Researcher: The target is the Clp protease adapter protein ClpS from Moraxellaceae: MSEHDGDQEERHESDVATATPELARPPLYVVVLFNDDYTPMEFVILVLQQYFGLDLDRATEVMLSVHYEGKGVAGVYPRDIAETKAQLVNRHARAEGHPLLCQIEPQSI

The starting binder is a nanobody, numbered sequentially rather than by an antibody scheme: QVQLVETGGGLVQPGGSLRLSCTASGFDYDDSYLNWVRQAPGKGLEWLSGISVDGSRRSYADSVKGRFTISRDNAKNTLYLQMNSLQPDDTAVYFCARLLFSDTQKMLQITMYWGQGTQVTVSS

The predicted pose of the binder on its target:
Amino acid sequence: MSEHDGDQEERHESDVATATPELARPPLYVVVLFNDDYTPMEFVILVLQQYFGLDLDRATEVMLSVHYEGKGVAGVYPRDIAETKAQLVNRHARAEGHPLLCQIEPQSI
Amino acid sequence: QVQLVETGGGLVQPGGSLRLSCTASGFDYDDSYLNWVRQAPGKGLEWLSGISVDGSRRSYADSVKGRFTISRDNAKNTLYLQMNSLQPDDTAVYFCARLLFSDTQKMLQITMYWGQGTQVTVSS
Repeated sequence: MSEHDGDQEERHESDVATATPELARPPLYVVVLFNDDYTPMEFVILVLQQYFGLDLDRATEVMLSVHYEGKGVAGVYPRDIAETKAQLVNRHARAEGHPLLCQIEPQSI
Repeated sequence: QVQLVETGGGLVQPGGSLRLSCTASGFDYDDSYLNWVRQAPGKGLEWLSGISVDGSRRSYADSVKGRFTISRDNAKNTLYLQMNSLQPDDTAVYFCARLLFSDTQKMLQITMYWGQGTQVTVSS
């Protein structure tokens, strides 16, 4: 009984006209920080370094995007990781008395 | 006291080039992260480019990468932005900004200084 053998008759490597199935990429989410009038720039840099591993120059760039443009992208991750990082940032911000908002968004094409 | 003055703006045709300068008085640039920001009509501020204190790292927003080049001349206390391949969407007021970092009392502190801005208009 060789029910396993039915799967072995694929000869598609030498005969690929196509269609390697397009591998689904895992959906990615951007982690976004939003500007407000009360959260210090220094706290935003701290968060970017602590939770997103950015060095000072990169964290400063993102913080300036938040400050000047109203929002900045802290990183891109699979959904579970992005959600966890956003929750940690929001929890830390509230523990320090800051209204900083961190959310995730699906990555756009 | 502390002043940043941008110059070099003006009217230019699409595809043209301009070089902006930002000169400091009242302090030396040697201890500062320097950057360029613009504001297009009716829009918010957009960070464009930054240069580290020692000049070893230069960064650009995706919208200008490959067309704009930031540089600094600490002997002249001057920051530059070379802008090439300008398009109508680059029309804006361009500002230089200085971030002074201090790490006293085991806390990072940031002070920000701004220039007055210079107008760049890209139009036929």

Which site are we looking at?

Modeller: A helical surface of ClpS, where M41, I45, L56, M63, L64 and Y68 offer nonpolar or aromatic packing. Alongside are acidic E42, D57, E61 and E69, polar Q49 and T60, and basic R58. All structures and binding effects here are computed, not measured.

Researcher: Is the mutant with Q to R at position 109 and M to R at position 112 predicted to bind better?

Modeller: No, predicted worse. Both changes add positive charge to CDR3, but neither design has a reliable pose, so contacts cannot explain it. The starting design remains the template, our best so far.

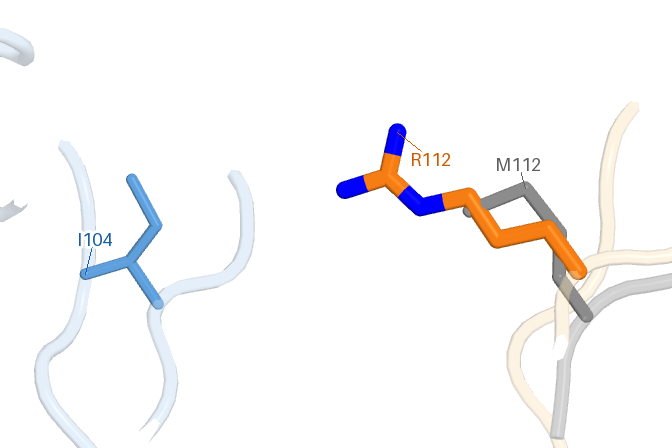
M to R at position 112 near target I104, with the old binder overlaid on the new pose, the old side chain gray, the new orange and target residues blue. Each close-up shows one of several predicted models, with close polar atoms joined by dashes; the description keeps to bonds found in a majority of the models.

Researcher: Are D to T at position 28 and D to R at position 103 worth making?

Modeller: Probably, yes. A gain in binding is predicted, and this becomes the template. A credible pose appears, although neither T28 in CDR1 nor R103 in CDR3 keeps contact with ClpS. Removing negative charge may ease the approach to an acidic surface.

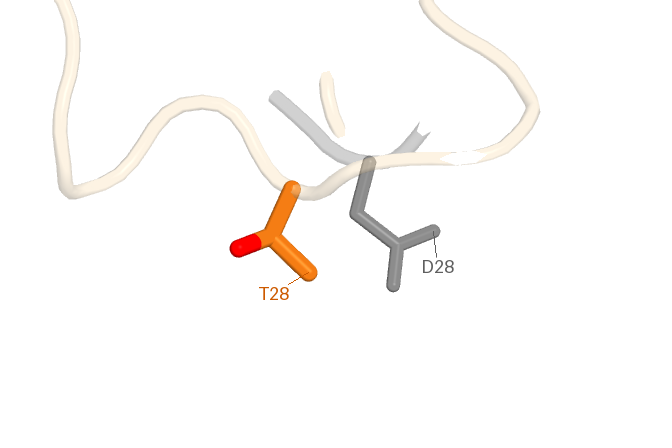
D to T at position 28, with no target residue near enough to draw.

Researcher: Would N to I at position 35 with I to W at position 110 bind weaker than the template, or stronger?

Modeller: Much weaker, the prediction says, with no dependable pose. In the template, CDR1's N35 hydrogen-bonds to target Y68. CDR3's I110 rests against target M41, E42 and I45, with a backbone hydrogen bond to E42. Isoleucine cannot replace asparagine's side-chain bond, and tryptophan may be too bulky.

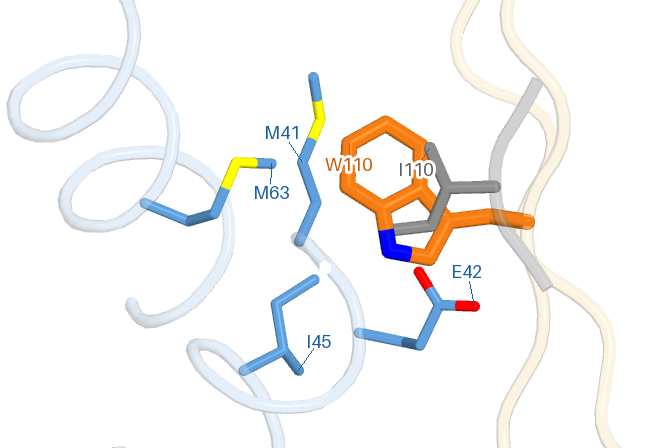
I to W at position 110, with target M41, E42, I45 and M63.

Researcher: With A to V at position 97 and I to R at position 110, does the binder hold on as well?

Modeller: No, it is predicted to hold far less well, and its placement becomes uncertain. A97, at the base of CDR3, only grazes target Y68. Arginine may suit I110's largely nonpolar surroundings poorly, though valine could also contribute.

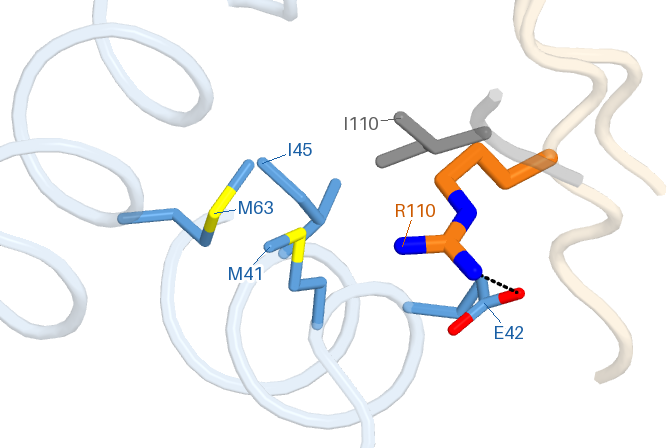
I to R at position 110, with target M41, E42, I45 and M63.

Researcher: Is A to V at position 97 with I to N at position 110 predicted to beat the template?

Modeller: No, predicted far worse, again without a trustworthy pose. Asparagine is close to isoleucine in size, so lost hydrophobic packing against target M41 and I45 is plausible. However, the last mutant also has V97, which remains a suspect.

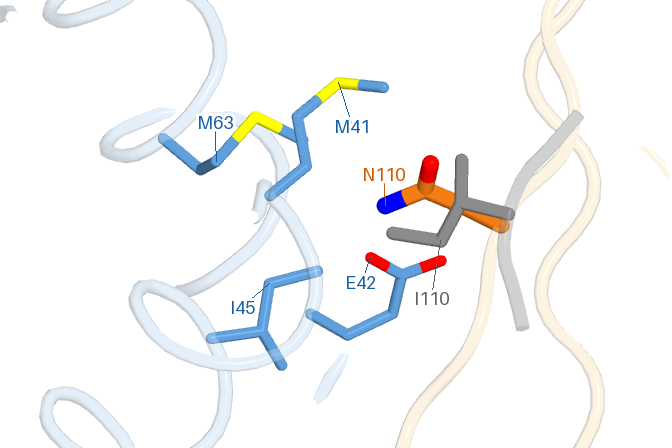
I to N at position 110, overlaid on the earlier pose beside target M41, E42, I45 and M63.

Researcher: Consider V to S at position 53 and M to I at position 112. Worth it?

Modeller: Not for binding; little change is expected, so the template stays. In CDR2, S53 brushes target D57, whereas valine has no stable contact. I112 keeps methionine's contact with target M41 but loses target Y68, as do binder V37 and W114. Those losses carry no evident net cost.

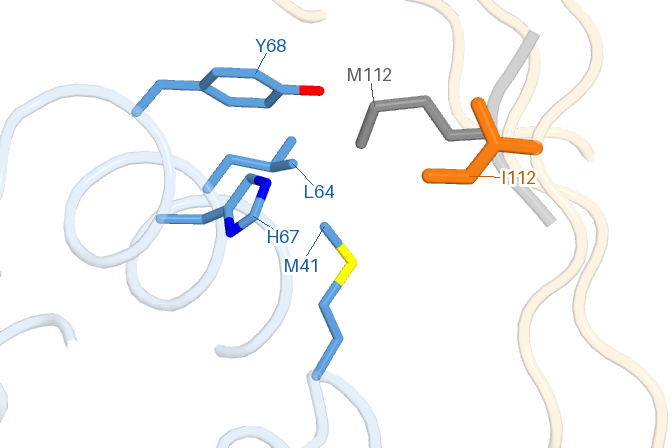
M to I at position 112, with target M41, L64, H67 and Y68.

Researcher: Would R to W at position 57 with L to E at position 99 bind weaker or stronger?

Modeller: Probably neither; it is predicted roughly equal and is not kept. In the template, CDR2's R57 forms a salt bridge with target D55 and lies against the like-charged target R58, while CDR3's L99 meets target L64. The mutant sits differently: W57 contacts target L46, Q49 and Q50, and E99 hydrogen-bonds to target Y77 and pairs with target K85. That says little about tolerance in the original pose.

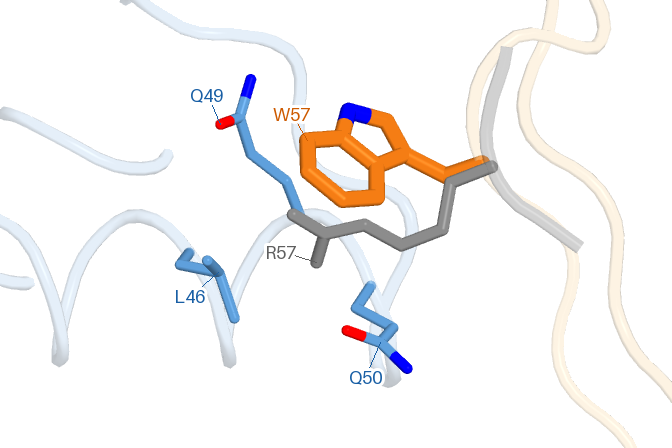
R to W at position 57 near target L46, Q49 and Q50, with the old binder overlaid on the new pose.

Researcher: Does the binder still hold on as well with Q to R at position 109 alone?

Modeller: Yes, about as well in the prediction, so the template is unchanged. Either side chain only skims target E42. An opposite charge nearby does not guarantee a salt bridge.

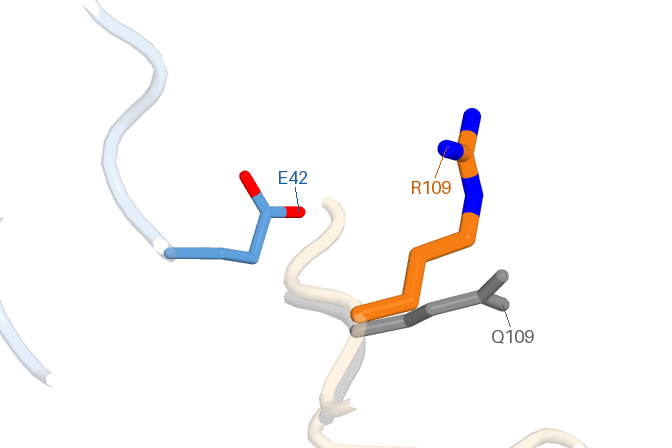
Q to R at position 109, with target E42.

Researcher: Is the mutant with S to N at position 52 and L to I at position 108 the better binder?

Modeller: Yes, predicted better, and both changes carry forward. In CDR2, serine hardly reaches target D57, whereas the longer asparagine lies against it and forms a hydrogen bond. In CDR3, position 108 trades packing against target I45 for a faint touch on E42. Binder V37 also loses target Y68, and binder R57 its bridge to target D55. The new bond may outweigh these losses, though its effect is not isolated.

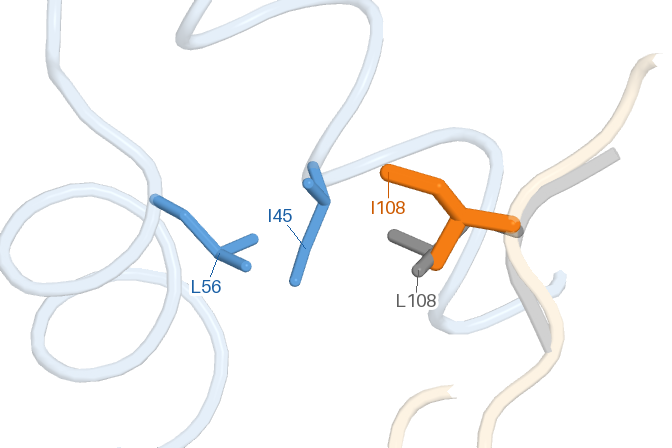
L to I at position 108, with target I45 and L56.

Researcher: How about N to H at position 52? Is that worthwhile?

Modeller: Probably not; binding is predicted to fall sharply, and no clear pose remains. This single change shows that the position matters. Histidine's larger ring may not fit where asparagine's amide bonds to target D57.

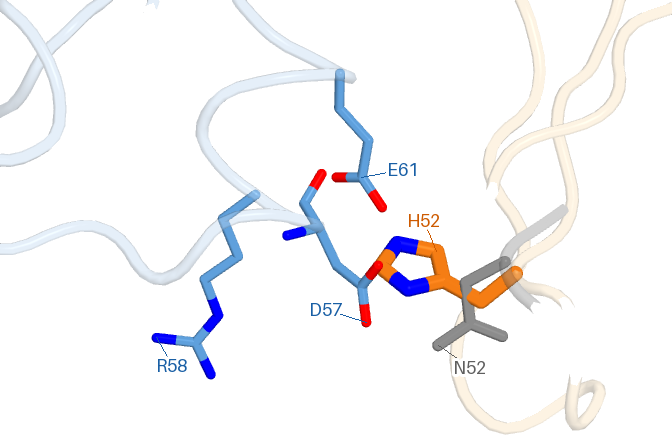
N to H at position 52, overlaid on the earlier pose beside target D57, R58 and E61.

Researcher: Would L to V at position 99 with I to V at position 108 weaken or strengthen binding?

Modeller: Weaken it, by the prediction. V99 still meets target L64, and V108 still grazes target E42. Binder V37 even regains target Y68, while binder W47 and S59 gain hydrogen bonds to target E69 and E61, respectively. Shorter side chains might pack less snugly, but the contacts do not explain the decline.

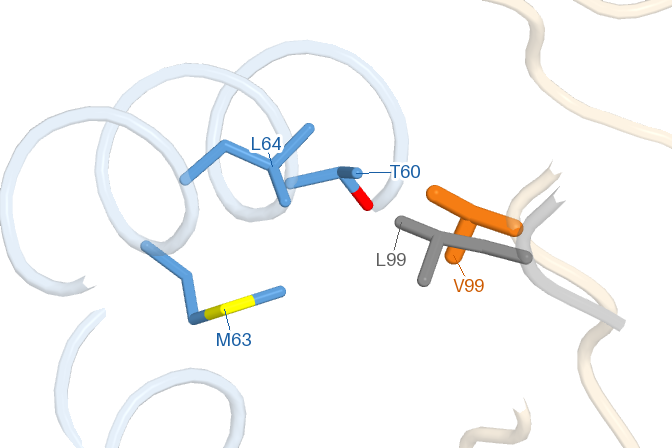
L to V at position 99, with target T60, M63 and L64.

Researcher: Does the mutant with Y to S at position 33 and R to Q at position 57 hold on as well?

Modeller: No, it is modelled as holding less well, in a different pose. In the template, CDR1's Y33 covers target T60, E61 and L64, and binder R57 now forms a salt bridge with target E61. Instead, S33 meets target G53, and Q57 meets target Q49 and Q50. Losing the ring, the charge or both may unseat the binder.

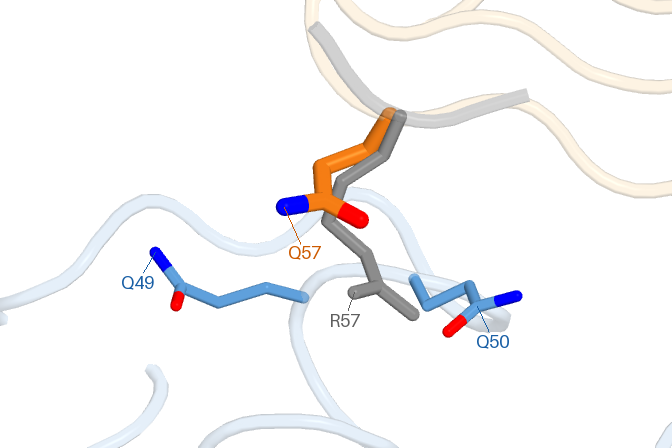
R to Q at position 57 near target Q49 and Q50, with the old binder overlaid on the new pose.

Researcher: Is L to V at position 99 with I to L at position 110 predicted to improve binding?

Modeller: No, predicted worse, with no reliable placement. The template's L99 contacts target L64, and its I110 contacts target M41 and E42. The earlier V99 mutant keeps a pose, which suggests that isoleucine's particular branching matters at position 110.

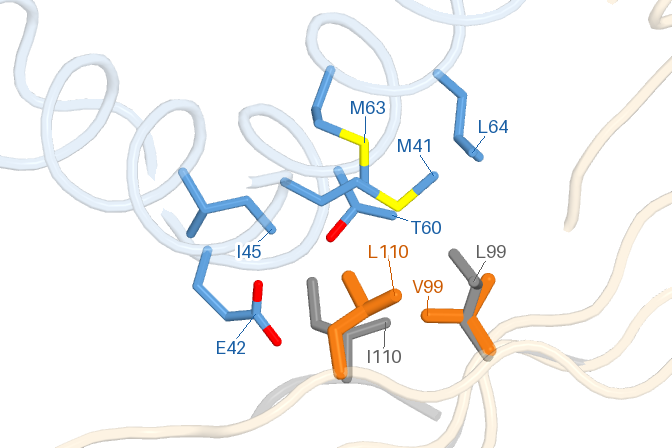
I to L at position 110 and L to V at position 99, overlaid on the earlier pose near target M41, E42 and L64.

Researcher: Is M to R at position 112 worth making by itself?

Modeller: Probably, yes. Binding is predicted to improve, and this becomes the template. Arginine preserves methionine's packing against target M41, and binder V37 regains target Y68. Its long chain may pack while its charge complements the acidic site, though no salt bridge appears. The first mutant includes this change too, but with a partner change and a different template.

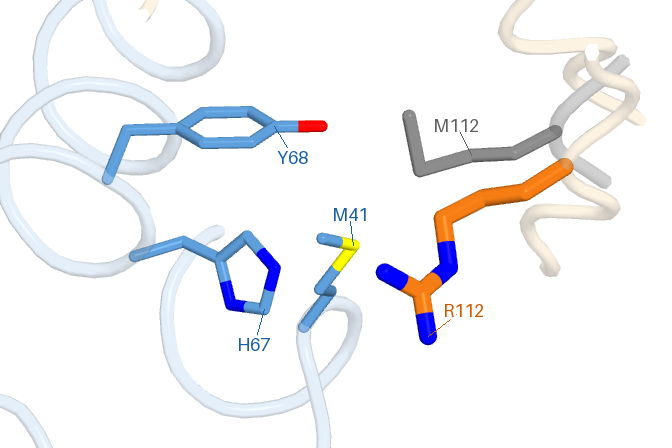
M to R at position 112, with target M41, H67 and Y68.

Researcher: Would S to I at position 59 with L to V at position 100 bind weaker or stronger?

Modeller: Stronger, as modelled, and both join the template. In CDR2, I59 rests against target E61, which serine scarcely reaches, perhaps using the glutamate's nonpolar stem. Neither residue at CDR3 position 100 has a lasting target contact, although an indirect contribution is possible.

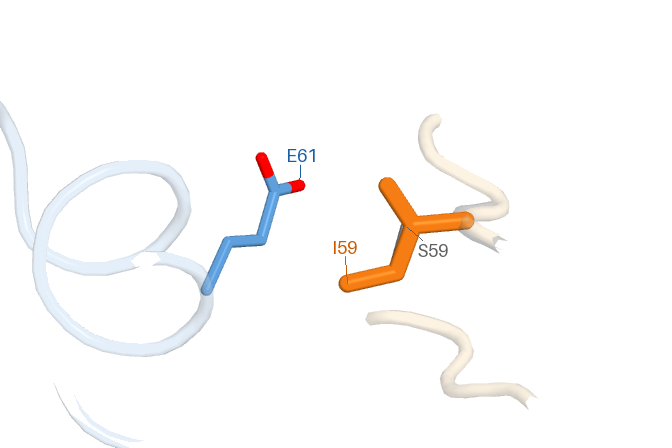
S to I at position 59, with target E61.

Researcher: With R to Q at position 57 and I to R at position 59, is the hold as good?

Modeller: No, it is predicted to be far weaker, with no settled pose. Glutamine cannot make R57's salt bridge with target E61, and arginine replaces the hydrophobic group against that same residue. Moving the positive charge along CDR2 apparently does not compensate.

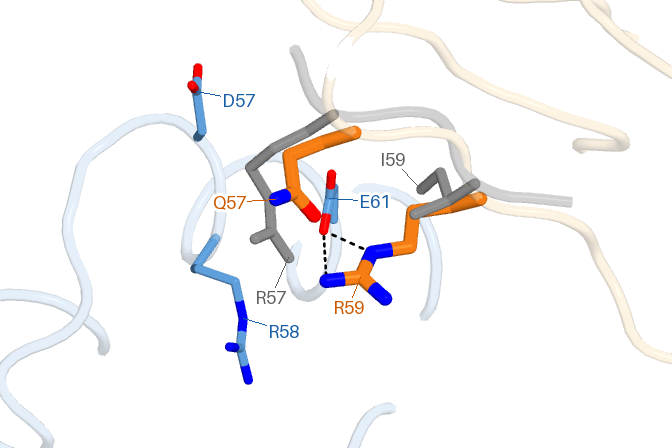
R to Q at position 57 and I to R at position 59, with target D57, R58 and E61.

Researcher: Is the mutant with Y to S at position 33 and L to F at position 99 the better binder?

Modeller: No, predicted far worse, and it cannot be placed reliably. The template's Y33 lies against target T60 and L64, and its L99 also meets L64. Shrinking one may leave a gap, while enlarging the other may cause crowding.

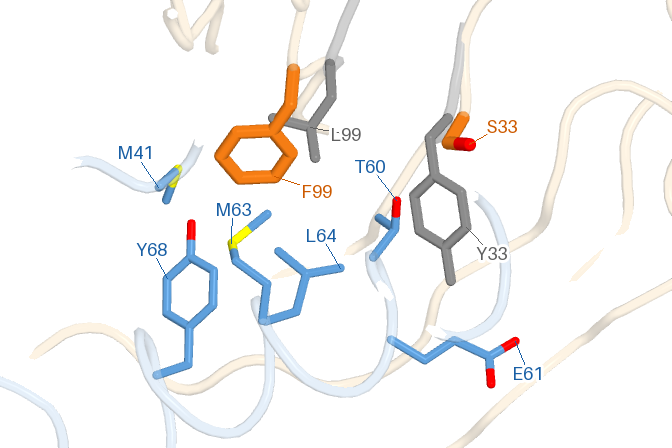
Y to S at position 33 and L to F at position 99, overlaid on the earlier pose near target T60, M63 and L64.

Researcher: What about N to S at position 52 with I to M at position 110? Worth it?

Modeller: Probably not; a large fall in binding is predicted, and the pose is uncertain. Serine probably gives up the hydrogen bond to target D57, and flexible methionine may not reproduce isoleucine's fit against target M41 and E42.

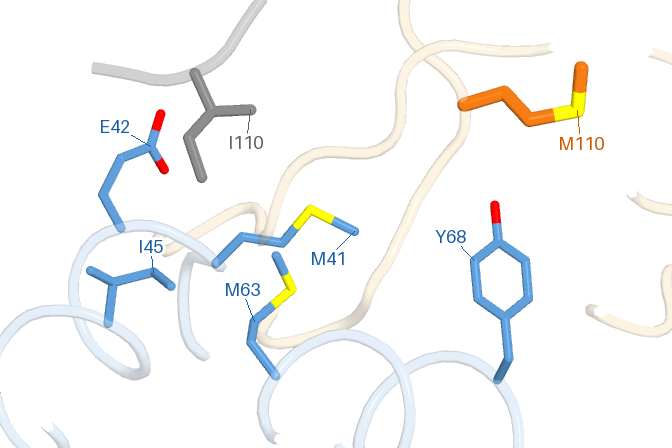
I to M at position 110, overlaid on the earlier pose near target M41, E42 and I45.

Researcher: Which design is best overall?

Modeller: The current template: QVQLVETGGGLVQPGGSLRLSCTASGFTYDDSYLNWVRQAPGKGLEWLSGINVDGSRRIYADSVKGRFTISRDNAKNTLYLQMNSLQPDDTAVYFCARLVFSRTQKMIQITRYWGQGTQVTVSS

It carries T28, N52, I59, V100, R103, I108 and R112. It is predicted to bind far better than the start, with moderate confidence in its interface.

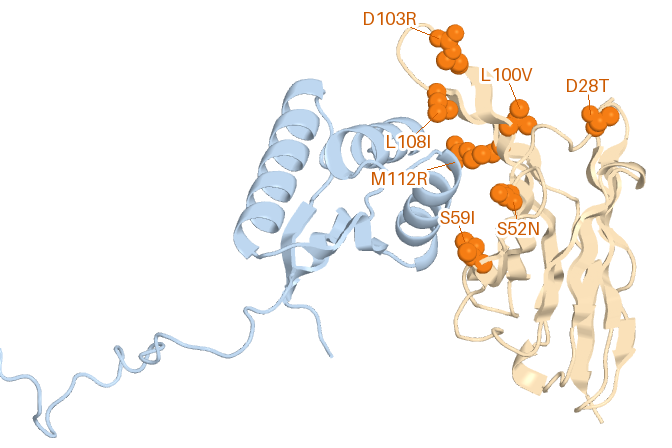
The final complex, with ClpS pale blue, the binder pale orange and side chains that differ from the start as orange spheres.

Researcher: What does this target want from a binder?

Modeller: The predictions favor closely fitted nonpolar packing: aromatic Y33 and aliphatic L99 against target L64, I110 against target M41 and E42, and the long R112 against M41. Binder F101 covers target L56 and T60, and framework W47 meets target Y68, though no mutant tests either.

Along the acidic patch, they favor N52's amide for target D57, with R57's positive charge and I59's packing for target E61. A less negative binder also seems to help, although added arginine is not always a gain.

They argue most directly against histidine at binder position 52. Replacing I110, resizing L99, shrinking Y33 to serine and swapping R57 for glutamine also look best avoided, though that evidence comes entirely from paired changes.